# Substitutions in a minibinder against ribosomal protein uL22

An asparagine stood at the centre of this site, on a target helix beside an exposed β-strand. In the starting model, a binder leucine and a phenylalanine both leaned on it, and the binder's backbone hydrogen-bonded to it. The target was uL22, a protein of the bacterial large ribosomal subunit, and the design was a 93-residue minibinder. Every structure here was predicted, and every binding outcome was computed from those models rather than measured.

Target sequence: MEKAKVYAKLKYVHISAKKVKLSLDIVRGKKVLEAQRVLQFNDTKASEIVLKVLKSAIANAKNNMNLKEESLYIHETYVGQGPVRKTGRFAGRGRISPILKRSSHIVVGLSERENGTKS

Starting binder: DPGRRVFRIRLPYGLDVEVIFDDDRVRIIIYLNGRIVVNLRFFNPLPPDDDANFEFRLFIRPGRDYDYIITVTVRRRDGRVSVDARIERFRRQ

Here is the predicted structure of the unmutated complex.
């Protein structure tokens, strides 16, 4: 099984894994140029975060492996649920209402698409 | 620039990592025996003023005999930034 050539990972980011998964599912398997457009258009906090992680992986592939952006696709995506923190919010009448703060671990892996008309 | 941080990390096999970090950008420079083999710049994915870890894995082939995976981690915790790096070496043949 082939592994992705380039990875970027953002851990402990304060966003729910469910929201991140939606953004990752939209772009998994897409060429990176298309994925960037989709994430920019989607205009959610999750998509902004995923876009930044994606752009860091693209920079790695372009500058270190001398790969063309046009040949890159999103080979692997993963989101894991990170720690959940409880905080209190003053709800009036001397009560404290718990608020859950979710976090996530995000992985984006890129590969070069090697075949075309020649395969 | 007072917001800029520079971290230098020595690794085995003659490799050195320099991470230059501010709120907007990250630059990673890797040296093999004094020669630059990696020079990356990208927007900082760490959220401002919040705890998070950014982990970045690099596959490099600077010579003929070995491949390297270098993992760079930038952590923000309680307003402090720290950088760590680790390396795995693989014989190519």
């Amino acid at each position: 099984m082939e592994k992705a050539k380039v990875y970027a990972k953002l851990k402990y980011v304060h966003i729910s894994a469910k929201k991140v998964k939606l953004s990752l599912d939209i772009v998994r398997g897409k060429k990176v140029l298309e994925a960037q457009r989709v994430l920019q258009f989607n205009d959610t906090k999750a998509s902004e975060i995923v876009l930044k992680v994606l752009k860091s992986a693209i920079a790695n592939a372009k500058n270190n492996m001398n790969l063309k952006e046009e040949s890159l696709y999103i080979h692997e995506t993963y989101v894991g649920q990170g720690p959940v923190r409880k905080t209190g919010r003053f709800a009036g009448r001397g009560r404290i209402s718990p608020i859950l703060k979710r976090s996530s671990h995000i992985v984006v892996g890129l590969s070069e698409r090697e075949n075309g008309t020649k395969s | 620039d007072p917001g800029r941080r520079v971290f230098r990390i020595r690794l085995p096999y003659g490799l050195d990592v320099e991470v230059i970090f501010d709120d907007d950008r990250v630059r990673i420079i890797i040296y093999l025996n004094g020669r630059i083999v990696v020079n990356l710049r990208f927007f900082n994915p760490l959220p401002p003023d919040d705890d998070a870890n950014f982990e970045f894995r690099l596959f490099i082939r600077p010579g003929r005999d070995y491949d390297y995976i270098i993992t760079v981690t930038v952590r923000r915790r309680d307003g402090r930034v720290s950088v760590d790096a680790r390396i795995e070496r693989f014989r190519r043949q």

The binder's fifth strand paired with the target strand, with binder N53 and E55 making backbone hydrogen bonds to target K11 and K9. Its fourth and fifth strands also laid side chains across the target helix, from S56 to N64. We compared each mutant with the best design up to that point, which we called the working design.

## 1. L40A

With L40A, predicted binding came out weaker than for the working design. Binder L40, on the fourth strand, had rested against target N60, N63 and N64, whereas the alanine mutant could not be placed reliably. A single methyl group was probably too short to cover that stretch of helix.

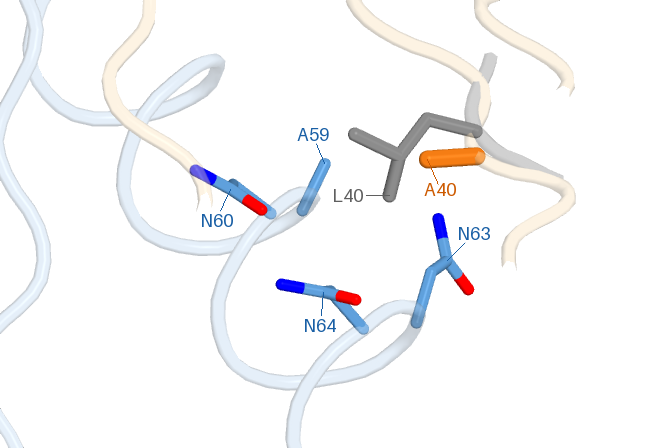
L40A, with the old side chain in gray, the new one in orange, and target A59, N60, N63 and N64 in blue. Only one of the repeated predictions is pictured each time, with dashes for its possible hydrogen bonds; the description keeps to bonds found in a majority of the models.

## 2. L58Y

The L58Y mutant lost predicted affinity. On the fifth strand, binder L58 had only grazed target N60 and N64, and with tyrosine the model settled on no clear arrangement. Such light contacts did not explain the loss.

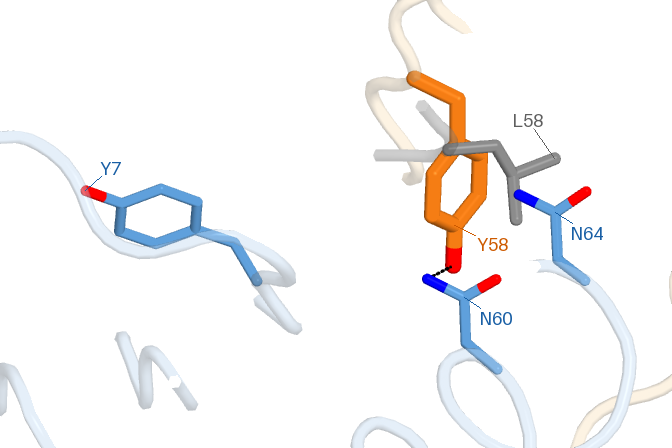
L58Y beside target Y7, N60 and N64.

## 3. F59L

The F59L substitution spared modelled affinity for the target, leaving it about the same. Binder F59, further along the fifth strand, had brushed target M65, and leucine brushed both N64 and M65. Neither side chain seemed to contribute much here, and we kept phenylalanine.

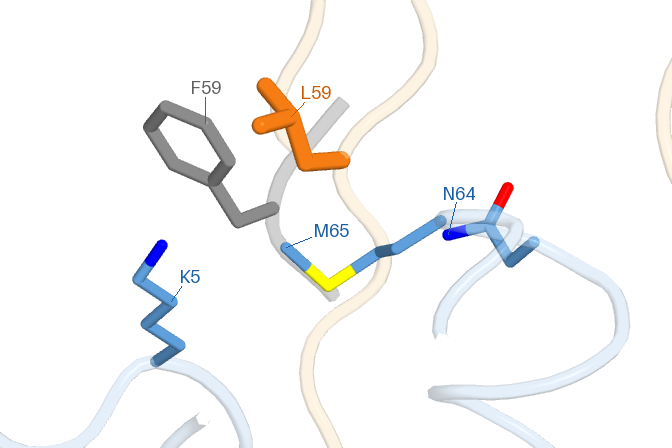
F59L near target K5, N64 and M65.

## 4. D50P

We then looked at D50P, and the prediction was reduced binding. From a binder loop, D50 had touched target H14 and hydrogen-bonded to it, while the mutant's placement was uncertain. Proline has no side-chain oxygen to accept that bond, and its ring may also have distorted the loop.

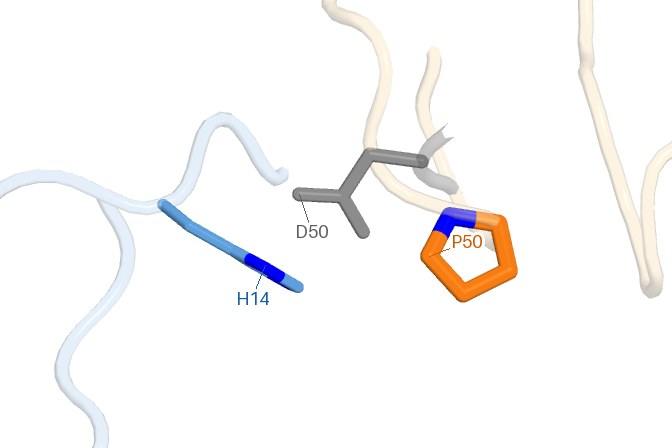
D50P laid onto the earlier design's pose, with target H14.

## 5. L40M

For the L40M mutant, expected binding was on par with the working design's. The model was too uncertain to show whether methionine inherited leucine's contacts with target N60, N63 and N64. A similarly sized hydrophobic chain was a plausible stand-in, but leucine stayed.

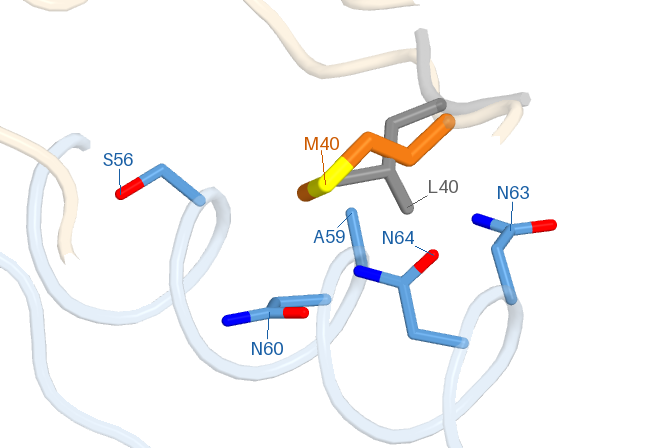
L40M with target S56, A59, N60, N63 and N64.

## 6. L40R

Engineered into the working design, L40R loosened predicted binding. Leucine's seat on the three target asparagines gave way to an unreliable model of the complex. Taken with alanine and methionine, arginine suggested that this position suited a medium-sized nonpolar side chain better than a tiny or a long, charged one.

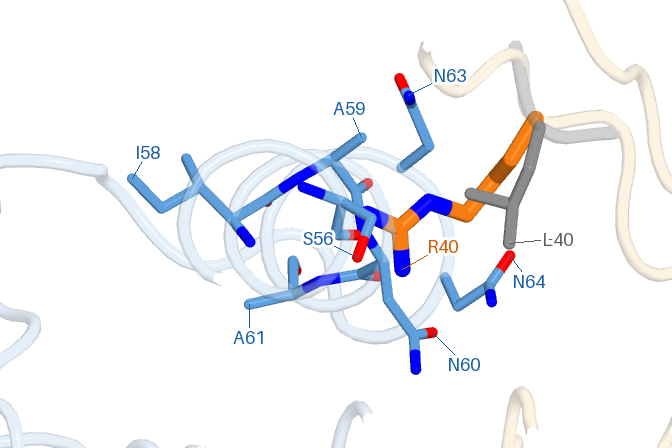
L40R superimposed on the earlier pose, with target residues including N60, N63 and N64.

## 7. F56E

With F56E, computed binding fell below that of the working design. Binder F56, on the fifth strand, had pressed against target S56 and N60, and the glutamate mutant found no convincing position. Although those target residues are polar, tucking a carboxylate against them probably cost more in lost hydration than it returned.

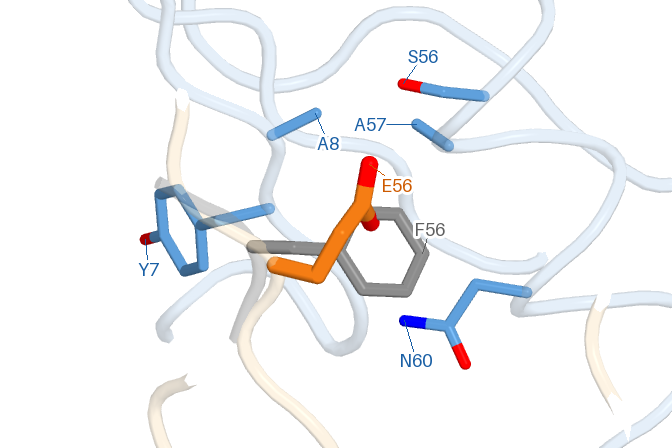
F56E laid onto the earlier pose, among target Y7, A8, S56, A57 and N60.

## 8. F56M

The F56M mutant gained a great deal of predicted affinity and became the working design. Methionine lay against target S56 and N60, just as phenylalanine had. Elsewhere, binder P47 and A52 picked up contacts with target V13, while binder F54 lost its contact with target K9. We inferred that a slimmer, flexible chain kept the nonpolar cover while letting the rest of the binder settle more closely.

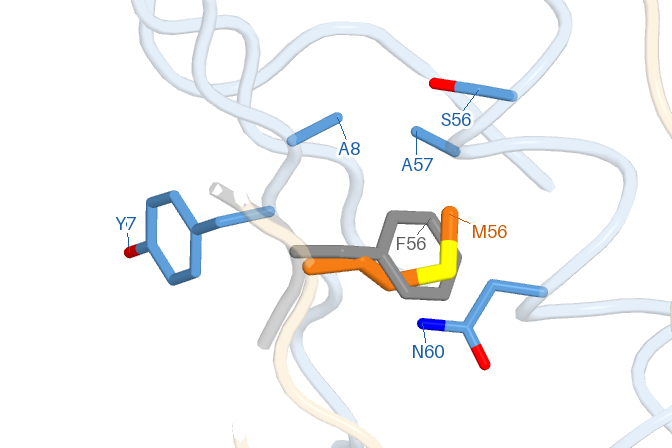
F56M among target Y7, A8, S56, A57 and N60.

## 9. F54D

The F54D substitution severely compromised predicted affinity. The ring of binder F54, on the fifth strand, had sat against target S56, and no dependable complex emerged with aspartate. Losing a broad nonpolar surface and adding a charge probably both hurt, and aspartate is also a poor strand former.

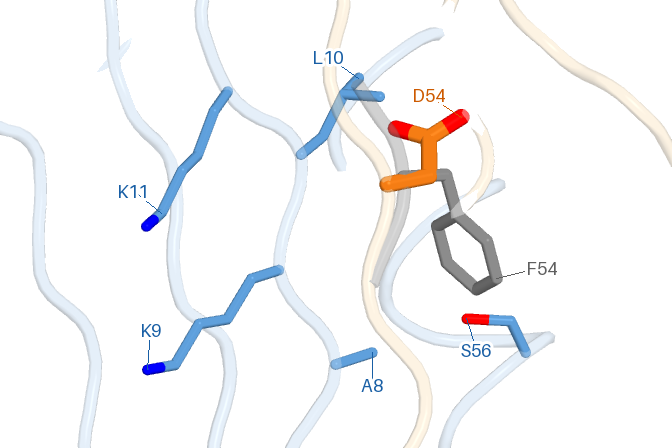
F54D overlaid on the earlier pose, with target A8, K9, L10, K11 and S56.

## 10. F42V

Next came F42V, where the predicted call was sharply reduced binding. Binder F42 had reached from the fourth strand to target S56 and A59, but the valine mutant could not be positioned with confidence. Valine is comfortable in strands, so the likelier problem was its shorter reach toward these small helix residues.

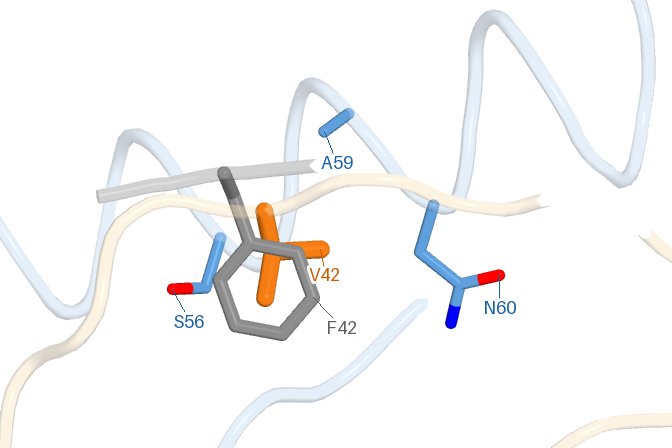
F42V facing target S56, A59 and N60.

## 11. M56S

For M56S, expected binding was far weaker than the working design's. Binder M56 had covered target S56 and N60, and serine left the binding geometry unresolved. Simply being smaller than phenylalanine was therefore not enough. Of the four residues seen here, methionine seemed to combine nonpolar bulk and flexibility best.

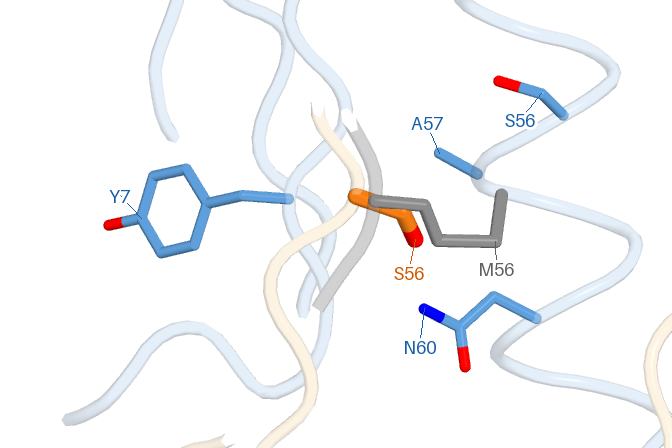
Binder substitution M56S with target Y7, S56, A57 and N60.

## 12. L58F

Built into the working design, L58F preserved predicted binding at about the same level. Leucine had skimmed target N60 and N64, and phenylalanine made firmer contact with N60, yet this brought no clear gain and we retained leucine. Tyrosine's hydroxyl may have been the earlier liability, although that mutant had a different residue at binder position 56.

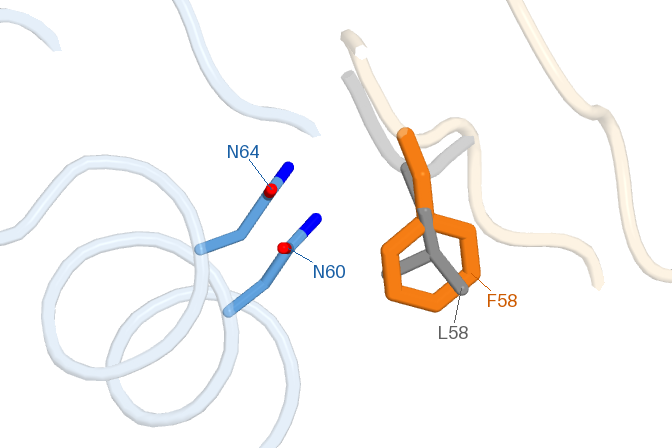
L58F next to target N60 and N64.

## 13. P45L

With P45L, modelled binding came out far weaker than for the working design. Binder P45, in the loop between the fourth and fifth strands, had leaned on target K52, and the mutant had no trustworthy placement. Leucine is also nonpolar, so proline's compact shape or its restraint of the backbone was probably what mattered.

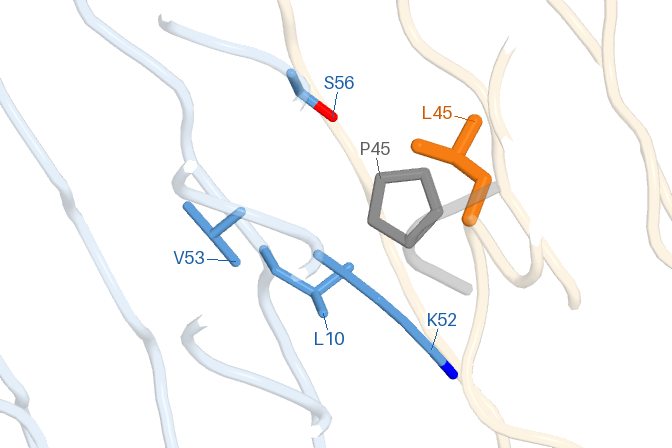
P45L with target L10, K52, V53 and S56.

## 14. F43P

The F43P mutant gained predicted affinity, and we carried it forward alongside F56M. Near the end of the binder's fourth strand, phenylalanine had scarcely reached target K55, whereas proline nestled against it. Proline often disrupts the middle of a strand, but here it may have shaped the entry to the loop while presenting its ring to the lysine.

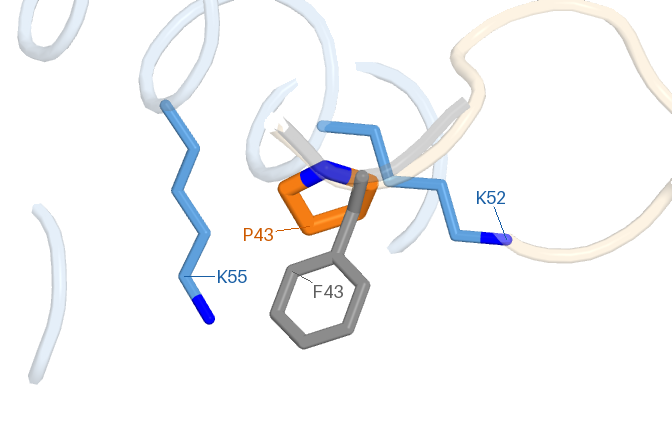
F43P beside target K52 and K55.

## 15. F54L

The F54L substitution compromised computed affinity for the target. Phenylalanine's solid contact with target S56 gave way to glancing ones with target K9, L10 and S56. Together with the aspartate result, this suggested that nonpolar character helped, but that filling the space took the larger ring.

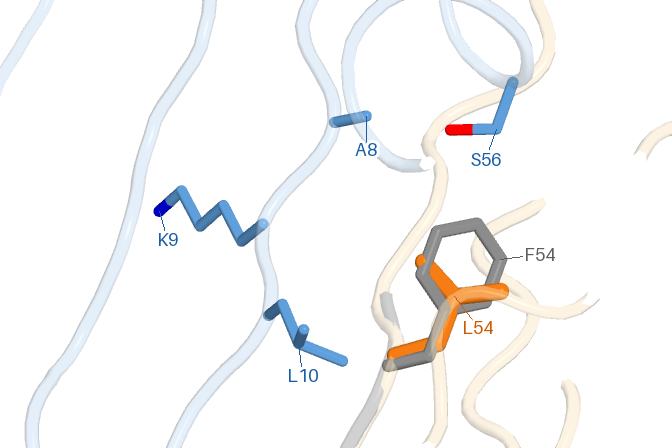
F54L among target A8, K9, L10 and S56.

## 16. P45Y

We turned to P45Y, and the prediction was greatly reduced binding. Proline had met target K52, while the tyrosine mutant yielded no well-defined complex. An aliphatic and an aromatic replacement had now fared alike, which supported the idea that this binder loop depended on a small, rigid residue.

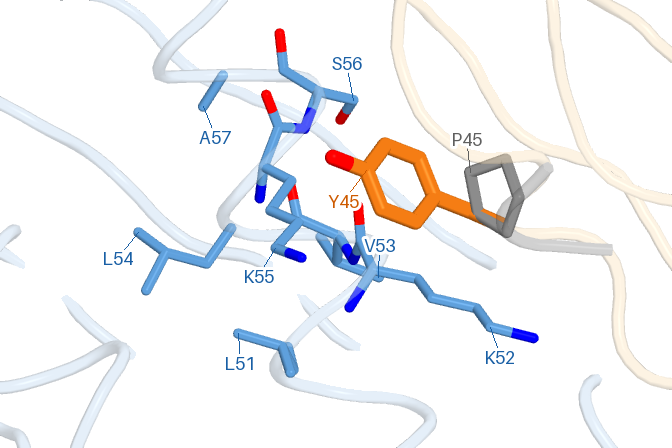
P45Y laid onto the earlier pose, with target residues including K52, V53, K55 and S56.

## 17. R57P

For R57P, expected binding was stronger than the working design's, and we kept the substitution. On the fifth strand, binder R57 had hydrogen-bonded to target N60 through its backbone. Proline retained that bond and added a contact with target Y7. Elsewhere, binder A52 gained a contact with target L10, and binder E55 formed a salt bridge with target K11. Proline rings often sit well against aromatic faces, which may have explained part of the gain.

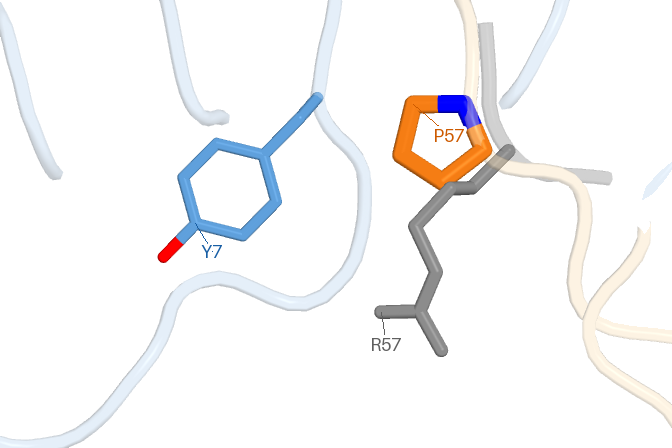
R57P beside target Y7.

## 18. N53E

Introduced into the working design, N53E left predicted binding about unchanged. Both residues at this fifth-strand position touched target Y12 and made a backbone hydrogen bond with target K11, though the mutant lost the contact between binder A52 and target L10. The backbone seemed to do most of the work here, and asparagine stayed.

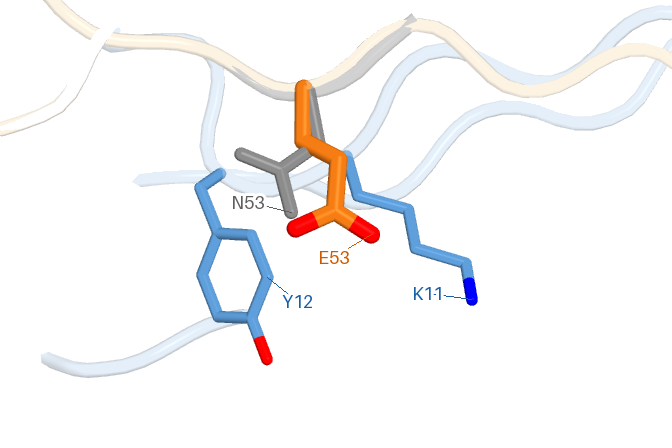
N53E with target K11 and Y12.

## 19. P57V

With P57V, predicted binding came out far weaker than for the working design. Valine kept the backbone hydrogen bond to target N60 but lost the contact with target Y7, and binder A52 parted from target L10. Arginine, proline and valine all made that hydrogen bond, so proline's advantage probably lay in its fit against the tyrosine or its hold on the backbone.

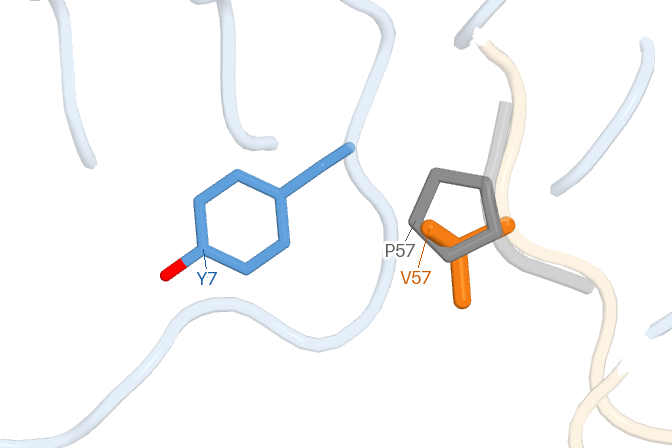
P57V beside target Y7.

## What the predictions favored

The best design overall carried F43P, F56M and R57P, and its predicted binding was far stronger than the starting binder's.

Final binder: DPGRRVFRIRLPYGLDVEVIFDDDRVRIIIYLNGRIVVNLRFPNPLPPDDDANFEMPLFIRPGRDYDYIITVTVRRRDGRVSVDARIERFRRQ

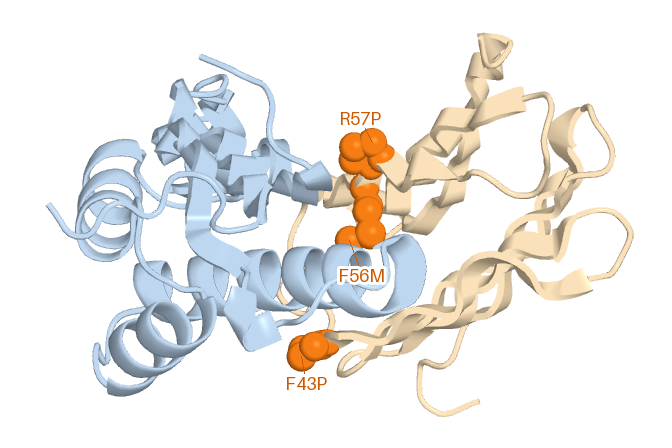
The whole final complex, with the target in pale blue, the binder in pale orange and the side chains that differ from the start as orange spheres.

The predictions favored a binder that paired with the target strand and covered the neighbouring helix with nonpolar side chains, even where that helix was polar. Along the strand, binder N53 and E55 supplied backbone hydrogen bonds, with glutamate tolerated at 53. Just beyond it, aspartate at binder position 50 suited target H14 better than proline did.

Over the helix, the models preferred leucine or methionine at binder position 40, phenylalanine at 42 and 54, and methionine at 56. They favored proline at binder positions 43, 45 and 57, against target K55, K52 and Y7 respectively. Binder positions 58 and 59 accepted either leucine or phenylalanine.

The binder changes to avoid, by these predictions, were charged side chains at 40, 54 or 56, short ones at 40, 42, 54 or 56, tyrosine at 58, and the loss of proline at 45 or 57.